# A minibinder against ribosome-binding factor A

The surface we were looking at on ribosome-binding factor A, from Clostridium beijerinckii, was a stretch of beta sheet flanked by helices and loops. It offered an exposed methionine and phenylalanine among polar and charged neighbours, and a 92-residue minibinder covered it with four strands and their loops.

Here was the target: MANYRGGRINEEFKREISNLIQNEVKDPRLTAMISVTDVKVTKDLRYAKVYVSIFSKDDEEKKNNLEALKNASGFIRKSVGQKINLRHTPEIIIELDDSINYGMHMDELIQRISKGNE

And here was the starting binder: SPERVRVRVAARPLGEGRYDAAANLTAPRSPPVTILISANRDGTPRRVRMLDPPDRPLLVDLDGRRYRVEADGRVSEDFRRAVARRALRLLQ

Modelled complex:
């Protein structure tokens, strides 16, 4: 079964985990807008690294939402195992992805450099 | 045919009169879409970035008006402004 889905397992996990985080996890500490940016399942299928972008008002909210999401990893694992029908469900590891924030800032920096001839 | 979506908007102040807006679009048959917009204090959008553009057009109802998000991720200036203005109200 894993080989049958091996080439698309990352995308399937990404889709299901995105839905779970947005629609199923009901932790009141999840106050921010959370987006799954990528999922990387290890080749031995032991772990699924779930990269999340947290759109929060400040660093405290980001920290609290990340902690709450990590605490929900067991629920996420069980739910994914039921949906994807794997013999062995990977452990869910939540990782912060701040690259989107850097990308938005980098464009602004490039604009300042382009105008710096003055 | 376009799919209708639920819209959630969030705001994040950046200081110096700037802020970010985020719109999360969810629909029964499509993966979620997140749109990020940098904006000035007056609600004028500066930059737009879309996470995982939709694989089909979406119809988005926001503040009593309807907007189209294209399968390639294009959104109108009016939609960008509407999201930015909703986010500005959340900061006030």
């Amino acid at each position: 079964m894993a080989n049958y889905r091996g080439g698309r397992i990352n995308e399937e996990f990404k889709r299901e985990i995105s839905n779970l985080i947005q629609n199923e996890v009901k932790d009141p500490r999840l106050t921010a807008m959370i987006s799954v940016t990528d999922v990387k399942v290890t080749k031995d299928l032991r772990y699924a690294k779930v990269y999340v972008s947290i759109f929060s008002k400040d660093d405290e909210e980001k920290k609290n939402n990340l902690e709450a999401l990590k605490n929900a990893s067991g629920f996420i694992r069980k739910s994914v195992g039921q949906k994807i029908n794997l013999r062995h469900t990977p452990e869910i590891i939540i990782e912060l992805d701040d690259s989107i924030n850097y990308g938005m800032h980098m464009d602004e920096l490039i604009q300042r450099i382009s105008k710096g001839n003055e | 045919s376009p799919e209708r979506v639920r819209v959630r908007v969030a705001a994040r102040p950046l200081g110096e009169g700037r802020y970010d807006a985020a719109a999360n679009l969810t629909a029964p048959r499509s993966p979620p879409v997140t749109i990020l917009i940098s904006a000035n204090r007056d609600g004028t959008p500066r930059r737009v970035r879309m996470l995982d553009p939709p694989d089909r057009p979406l119809l988005v109802d926001l503040d009593g008006r309807r907007y189209r998000v294209e399968a390639d991720g294009r959104v109108s200036e009016d939609f960008r402004r509407a999201v930015a203005r909703r986010a500005l109200r959340l900061l006030q």

Every structure and binding outcome here came from a model's prediction, and none from an experiment. Mutations were always in the binder, and each mutant was built on and compared with the reference, the best design so far.

## The central sheet and the helical flank

We began with N24Q, in strand 2, which was predicted to bind better and became the reference. Asparagine had rested against target M33. Glutamine kept that contact and hydrogen-bonded to the backbone of target I34, probably because its extra methylene gave the amide enough reach.

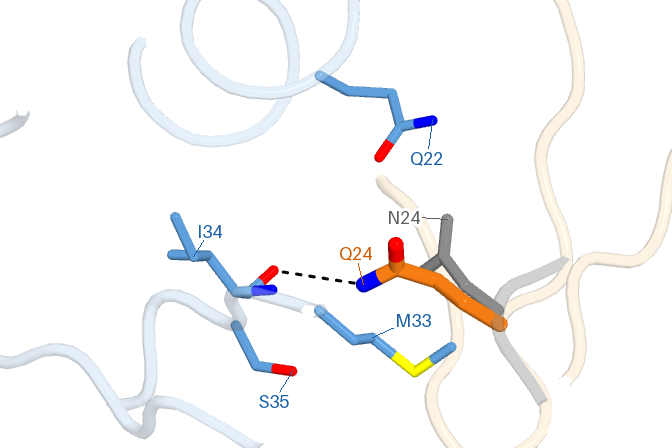
N24Q beside target Q22, M33, I34 and S35, with the old side chain gray, the new one orange and target residues blue. Dashes in these pictures mark polar contacts in a single prediction; the text follows the consensus of the predictions, so the two can differ.

R49L, in strand 4, left predicted binding about the same, so the reference stood. Arginine had leaned on target I100, whereas leucine met target M104, apparently an even exchange of nonpolar contacts.

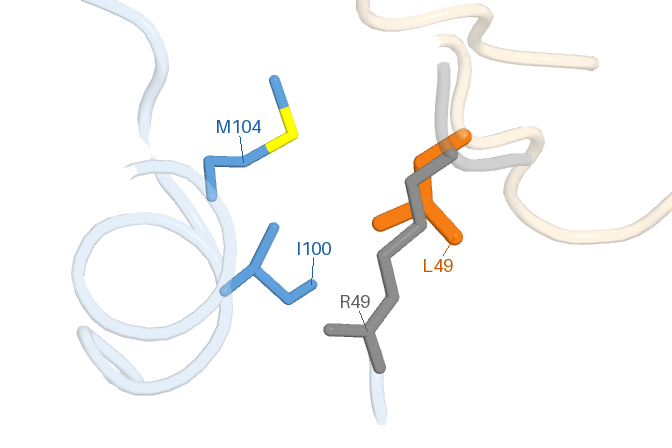
R49L with target I100 and M104.

On the same strand, R47E was less likely to bind, by the model. Arginine had lain against target M104 and formed a salt bridge with target D107. Glutamate found no lasting partner and the binder shifted, plausibly because an acid now faced an acid.

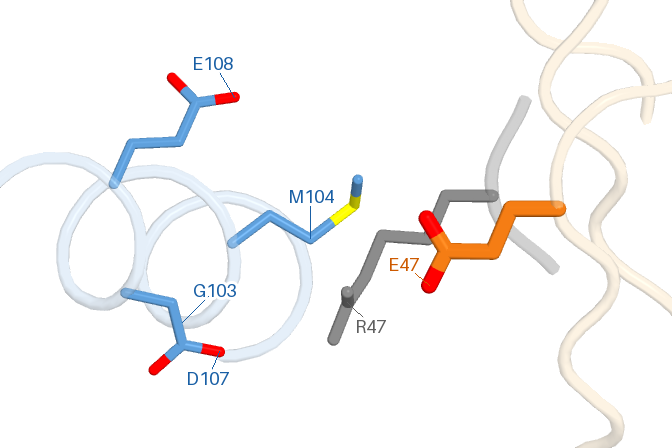
R47E with target G103, M104, D107 and E108.

For R18Y+T34K, the model predicted far worse binding. In strand 2, tyrosine replaced a like-charge encounter with target R112 by a hydrogen bond, and also met target H105. In strand 3, lysine lost threonine's hydrogen bond to target S35 and only grazed the surface. That looked the likelier culprit, but neither mutation was tested alone.

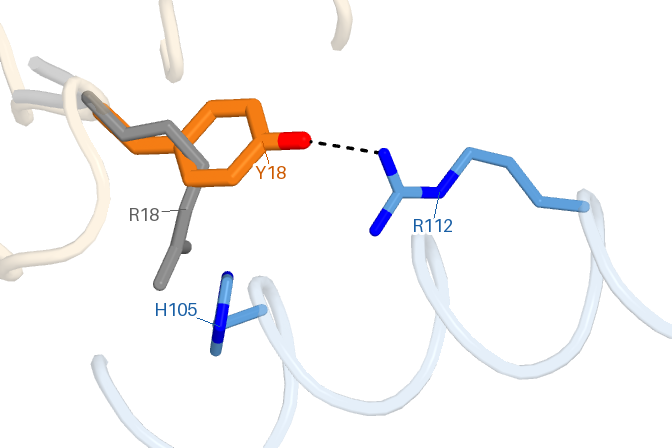
R18Y with target H105 and R112, the old binder laid onto the new pose.

## Along the first strand

V9E made little difference to predicted binding. Valine and glutamate both merely brushed target M33, suggesting a position with little part in the interface.

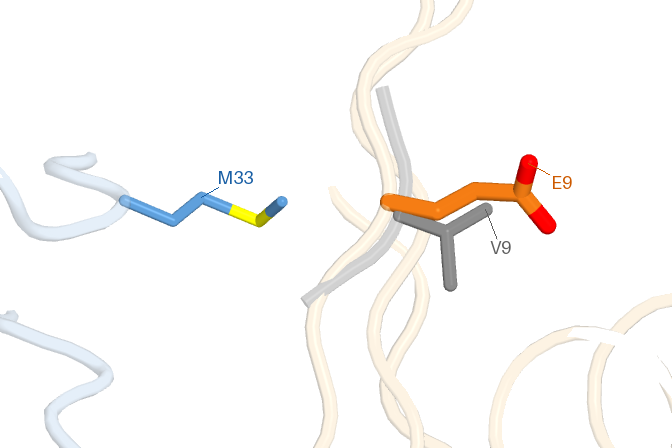
V9E with target M33.

R12T was predicted to bind worse. The long arginine had stretched across target F55, S56 and K57 and hydrogen-bonded to target N101. Threonine managed only a hydrogen bond to the backbone of target S56, and binder A10 and D20 also came away from target F55. Uncovering that ring probably contributed.

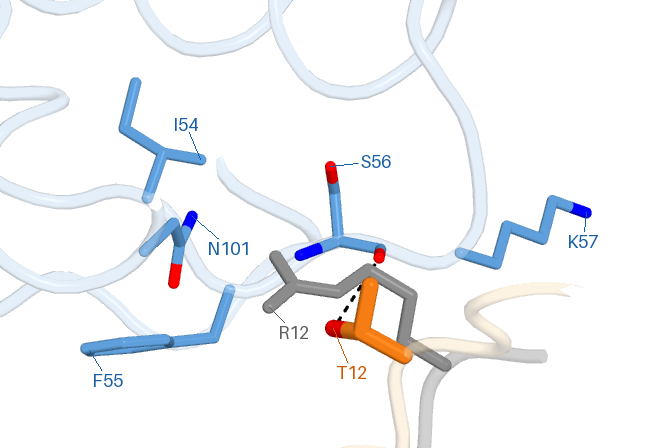
R12T with target I54, F55, S56, K57 and N101.

By the model, R8L+L51D was far less likely to bind. Binder R8 had touched target M33 and hydrogen-bonded to the backbone of target T31, while binder L51, in strand 4, had sat against target I100. The mutant could not be placed reliably, so there were no new contacts to explain the result.

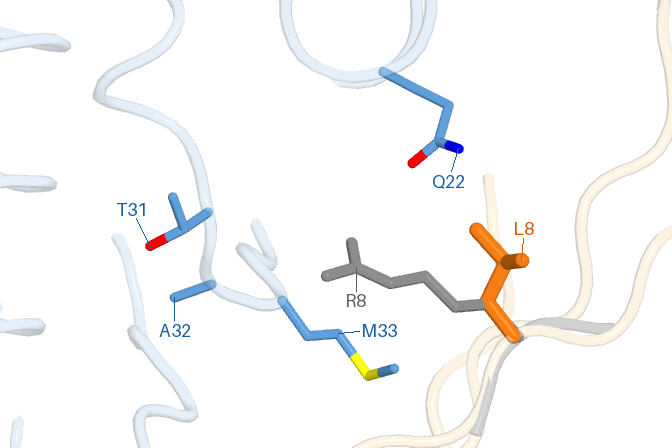
R8L with target Q22, T31, A32 and M33, the mutant laid onto the earlier design's pose.

## The nonpolar patches under strands 2 and 4

With R49E, predicted binding got worse. Glutamate scarcely reached target I100, where arginine had packed, and binder R47 left target M104. Leucine at position 49 had cost that same R47 contact without a penalty, so the negative charge seemed the better explanation.

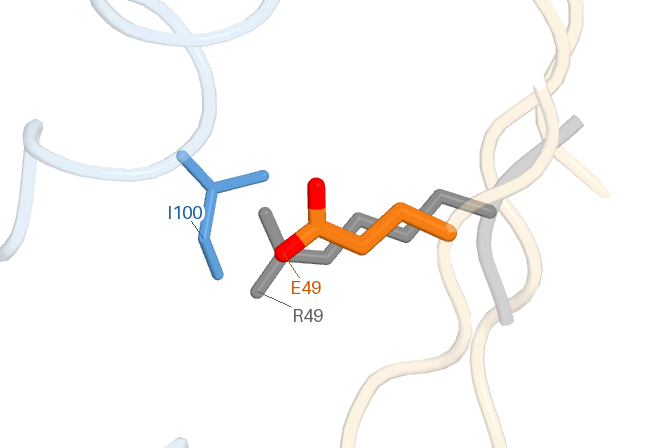
R49E with target I100.

A22M+R47P was predicted to bind far worse. Methionine met target M33 and F55, as alanine had. Proline gave up the salt bridge to target D107 and the contact with target M104, and it generally suits strands poorly because it lacks a backbone NH. This mutant could not tell us how to divide the blame.

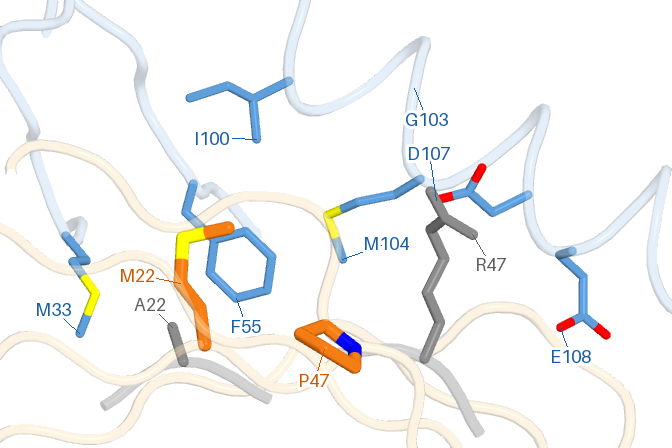
A22M+R47P with target M33, F55, I100, M104 and D107.

A22L, on its own, was less likely to bind in the model. Leucine still touched target M33 and F55, but hydrogen bonds from binder R8 to target T31 and from binder D20 to target H105 disappeared. Both had also gone in the methionine mutant, suggesting that bulk here wedged the surfaces apart.

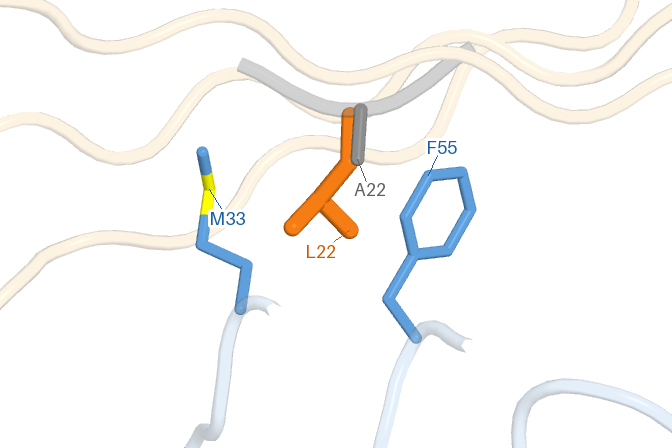
A22L with target M33 and F55.

## The loops and neighbouring strands

The model predicted better binding for D52N, in the loop after strand 4, and it joined N24Q in the reference. Aspartate had formed a salt bridge with target K14. Asparagine hydrogen-bonded to that lysine and also to the backbone of target V36. An amide can donate a hydrogen bond where a carboxylate cannot, which may have outweighed the lost charge pair.

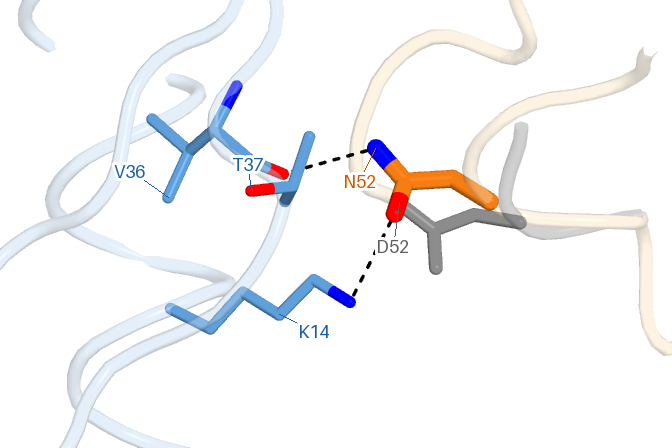
D52N with target K14, V36 and T37.

R49V was about as likely to bind as this reference, by the model, and was not kept. Like leucine, valine traded target I100 for target M104, so a positive charge appeared dispensable here.

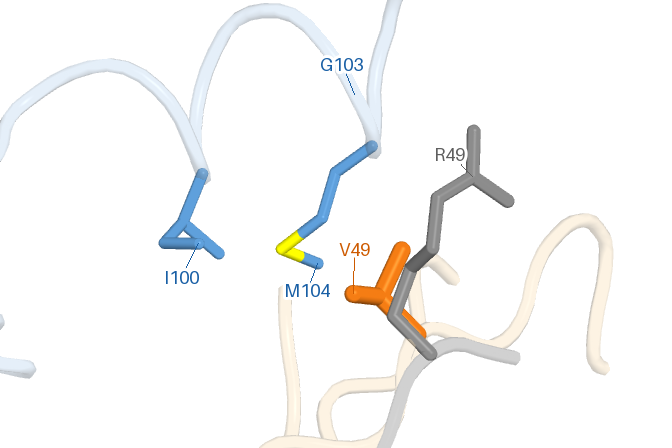
R49V with target I100, G103 and M104.

Back in strand 1, R8P+L14G left predicted binding essentially unchanged. Proline lost arginine's hydrogen bond to target T31 and most of its contact with target M33, while glycine removed a glancing touch on target H105. That tolerance at position 8 cast suspicion on L51D in the earlier pair, without proving it responsible.

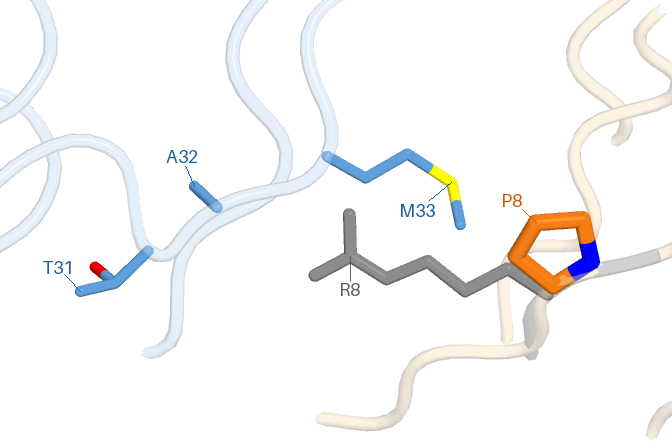
R8P with target T31, A32 and M33.

N52Y made binding far less likely, according to the model. Tyrosine lay against target K14 and hydrogen-bonded to target E11, but asparagine's bonds to target K14 and V36 were gone. Binder L36 and L51 also lost touch with target I100 and T37, respectively. The ring was probably too large for a site that suited a compact amide.

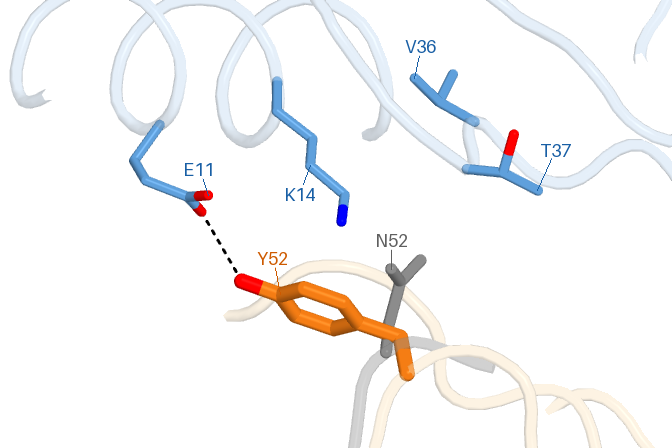
N52Y with target E11, K14, V36 and T37.

P31I+R80L was predicted to bind better, and both mutations were carried forward. In its loop, isoleucine rested on target K14 and R15, just as proline had, while position 80, in the binder's helix, had no persistent target contact before or after. The binder shifted and shed some contacts, including the hydrogen bond from its R12 to target N101. The contacts did not explain the gain, and neither mutation could be credited alone.

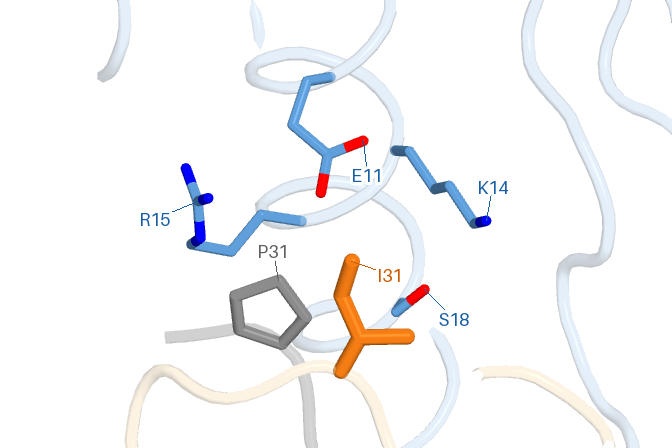
P31I with target E11, K14, R15 and S18.

For V48I, in strand 4, predicted binding held level and the reference stayed. Valine had touched target L109, and the slightly larger isoleucine met target Q111 instead.

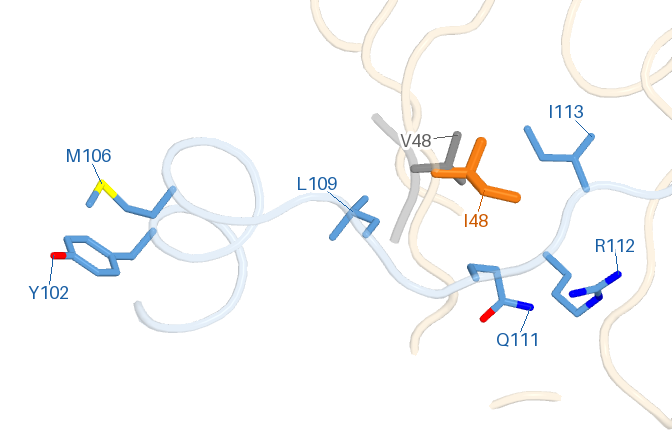
V48I with target Y102, M106, L109, Q111, R112 and I113.

## The whole interface

The best design overall carried N24Q+P31I+D52N+R80L. It was predicted to bind far better than the start, with a confidently modelled interface.

Its sequence was: SPERVRVRVAARPLGEGRYDAAAQLTAPRSIPVTILISANRDGTPRRVRMLNPPDRPLLVDLDGRRYRVEADGRVSEDFLRAVARRALRLLQ

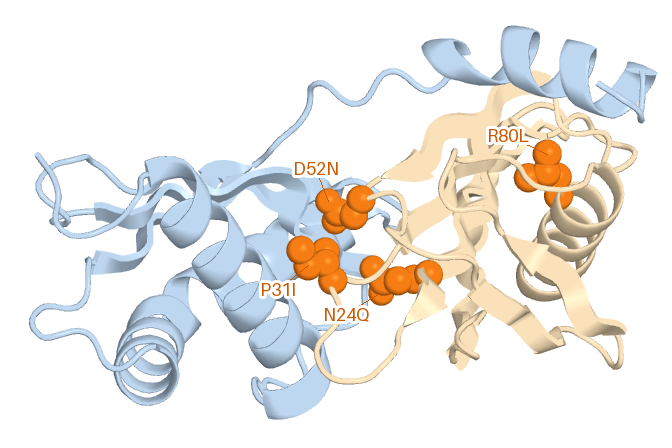
The whole final complex, with the target pale blue, the binder pale orange and side chains that differ from the start as orange spheres.

So what did this target want? The predictions favored covering target M33 and F55 with small residues, binder A10 and A22, accompanied by binder D20, L36 and the long R12. They also favored amides able to reach the target's backbone: binder Q24 to target I34, and binder N52 to target V36. Binder T34 supplied a hydrogen bond to target S35.

On the flanks, the predictions favored arginine at binder position 47, which paired with target D107 in earlier poses and lay against target Y102 and M106 in the final one. Binder position 49 accepted arginine, leucine or valine, and binder I31 and L80 were supported only as a pair.

The predictions went against acids at binder positions 47 and 49, bulk at 22, a short side chain at 12 and an aromatic ring at 52. T34K, R47P and L51D also looked worth avoiding, though each was seen only alongside another mutation.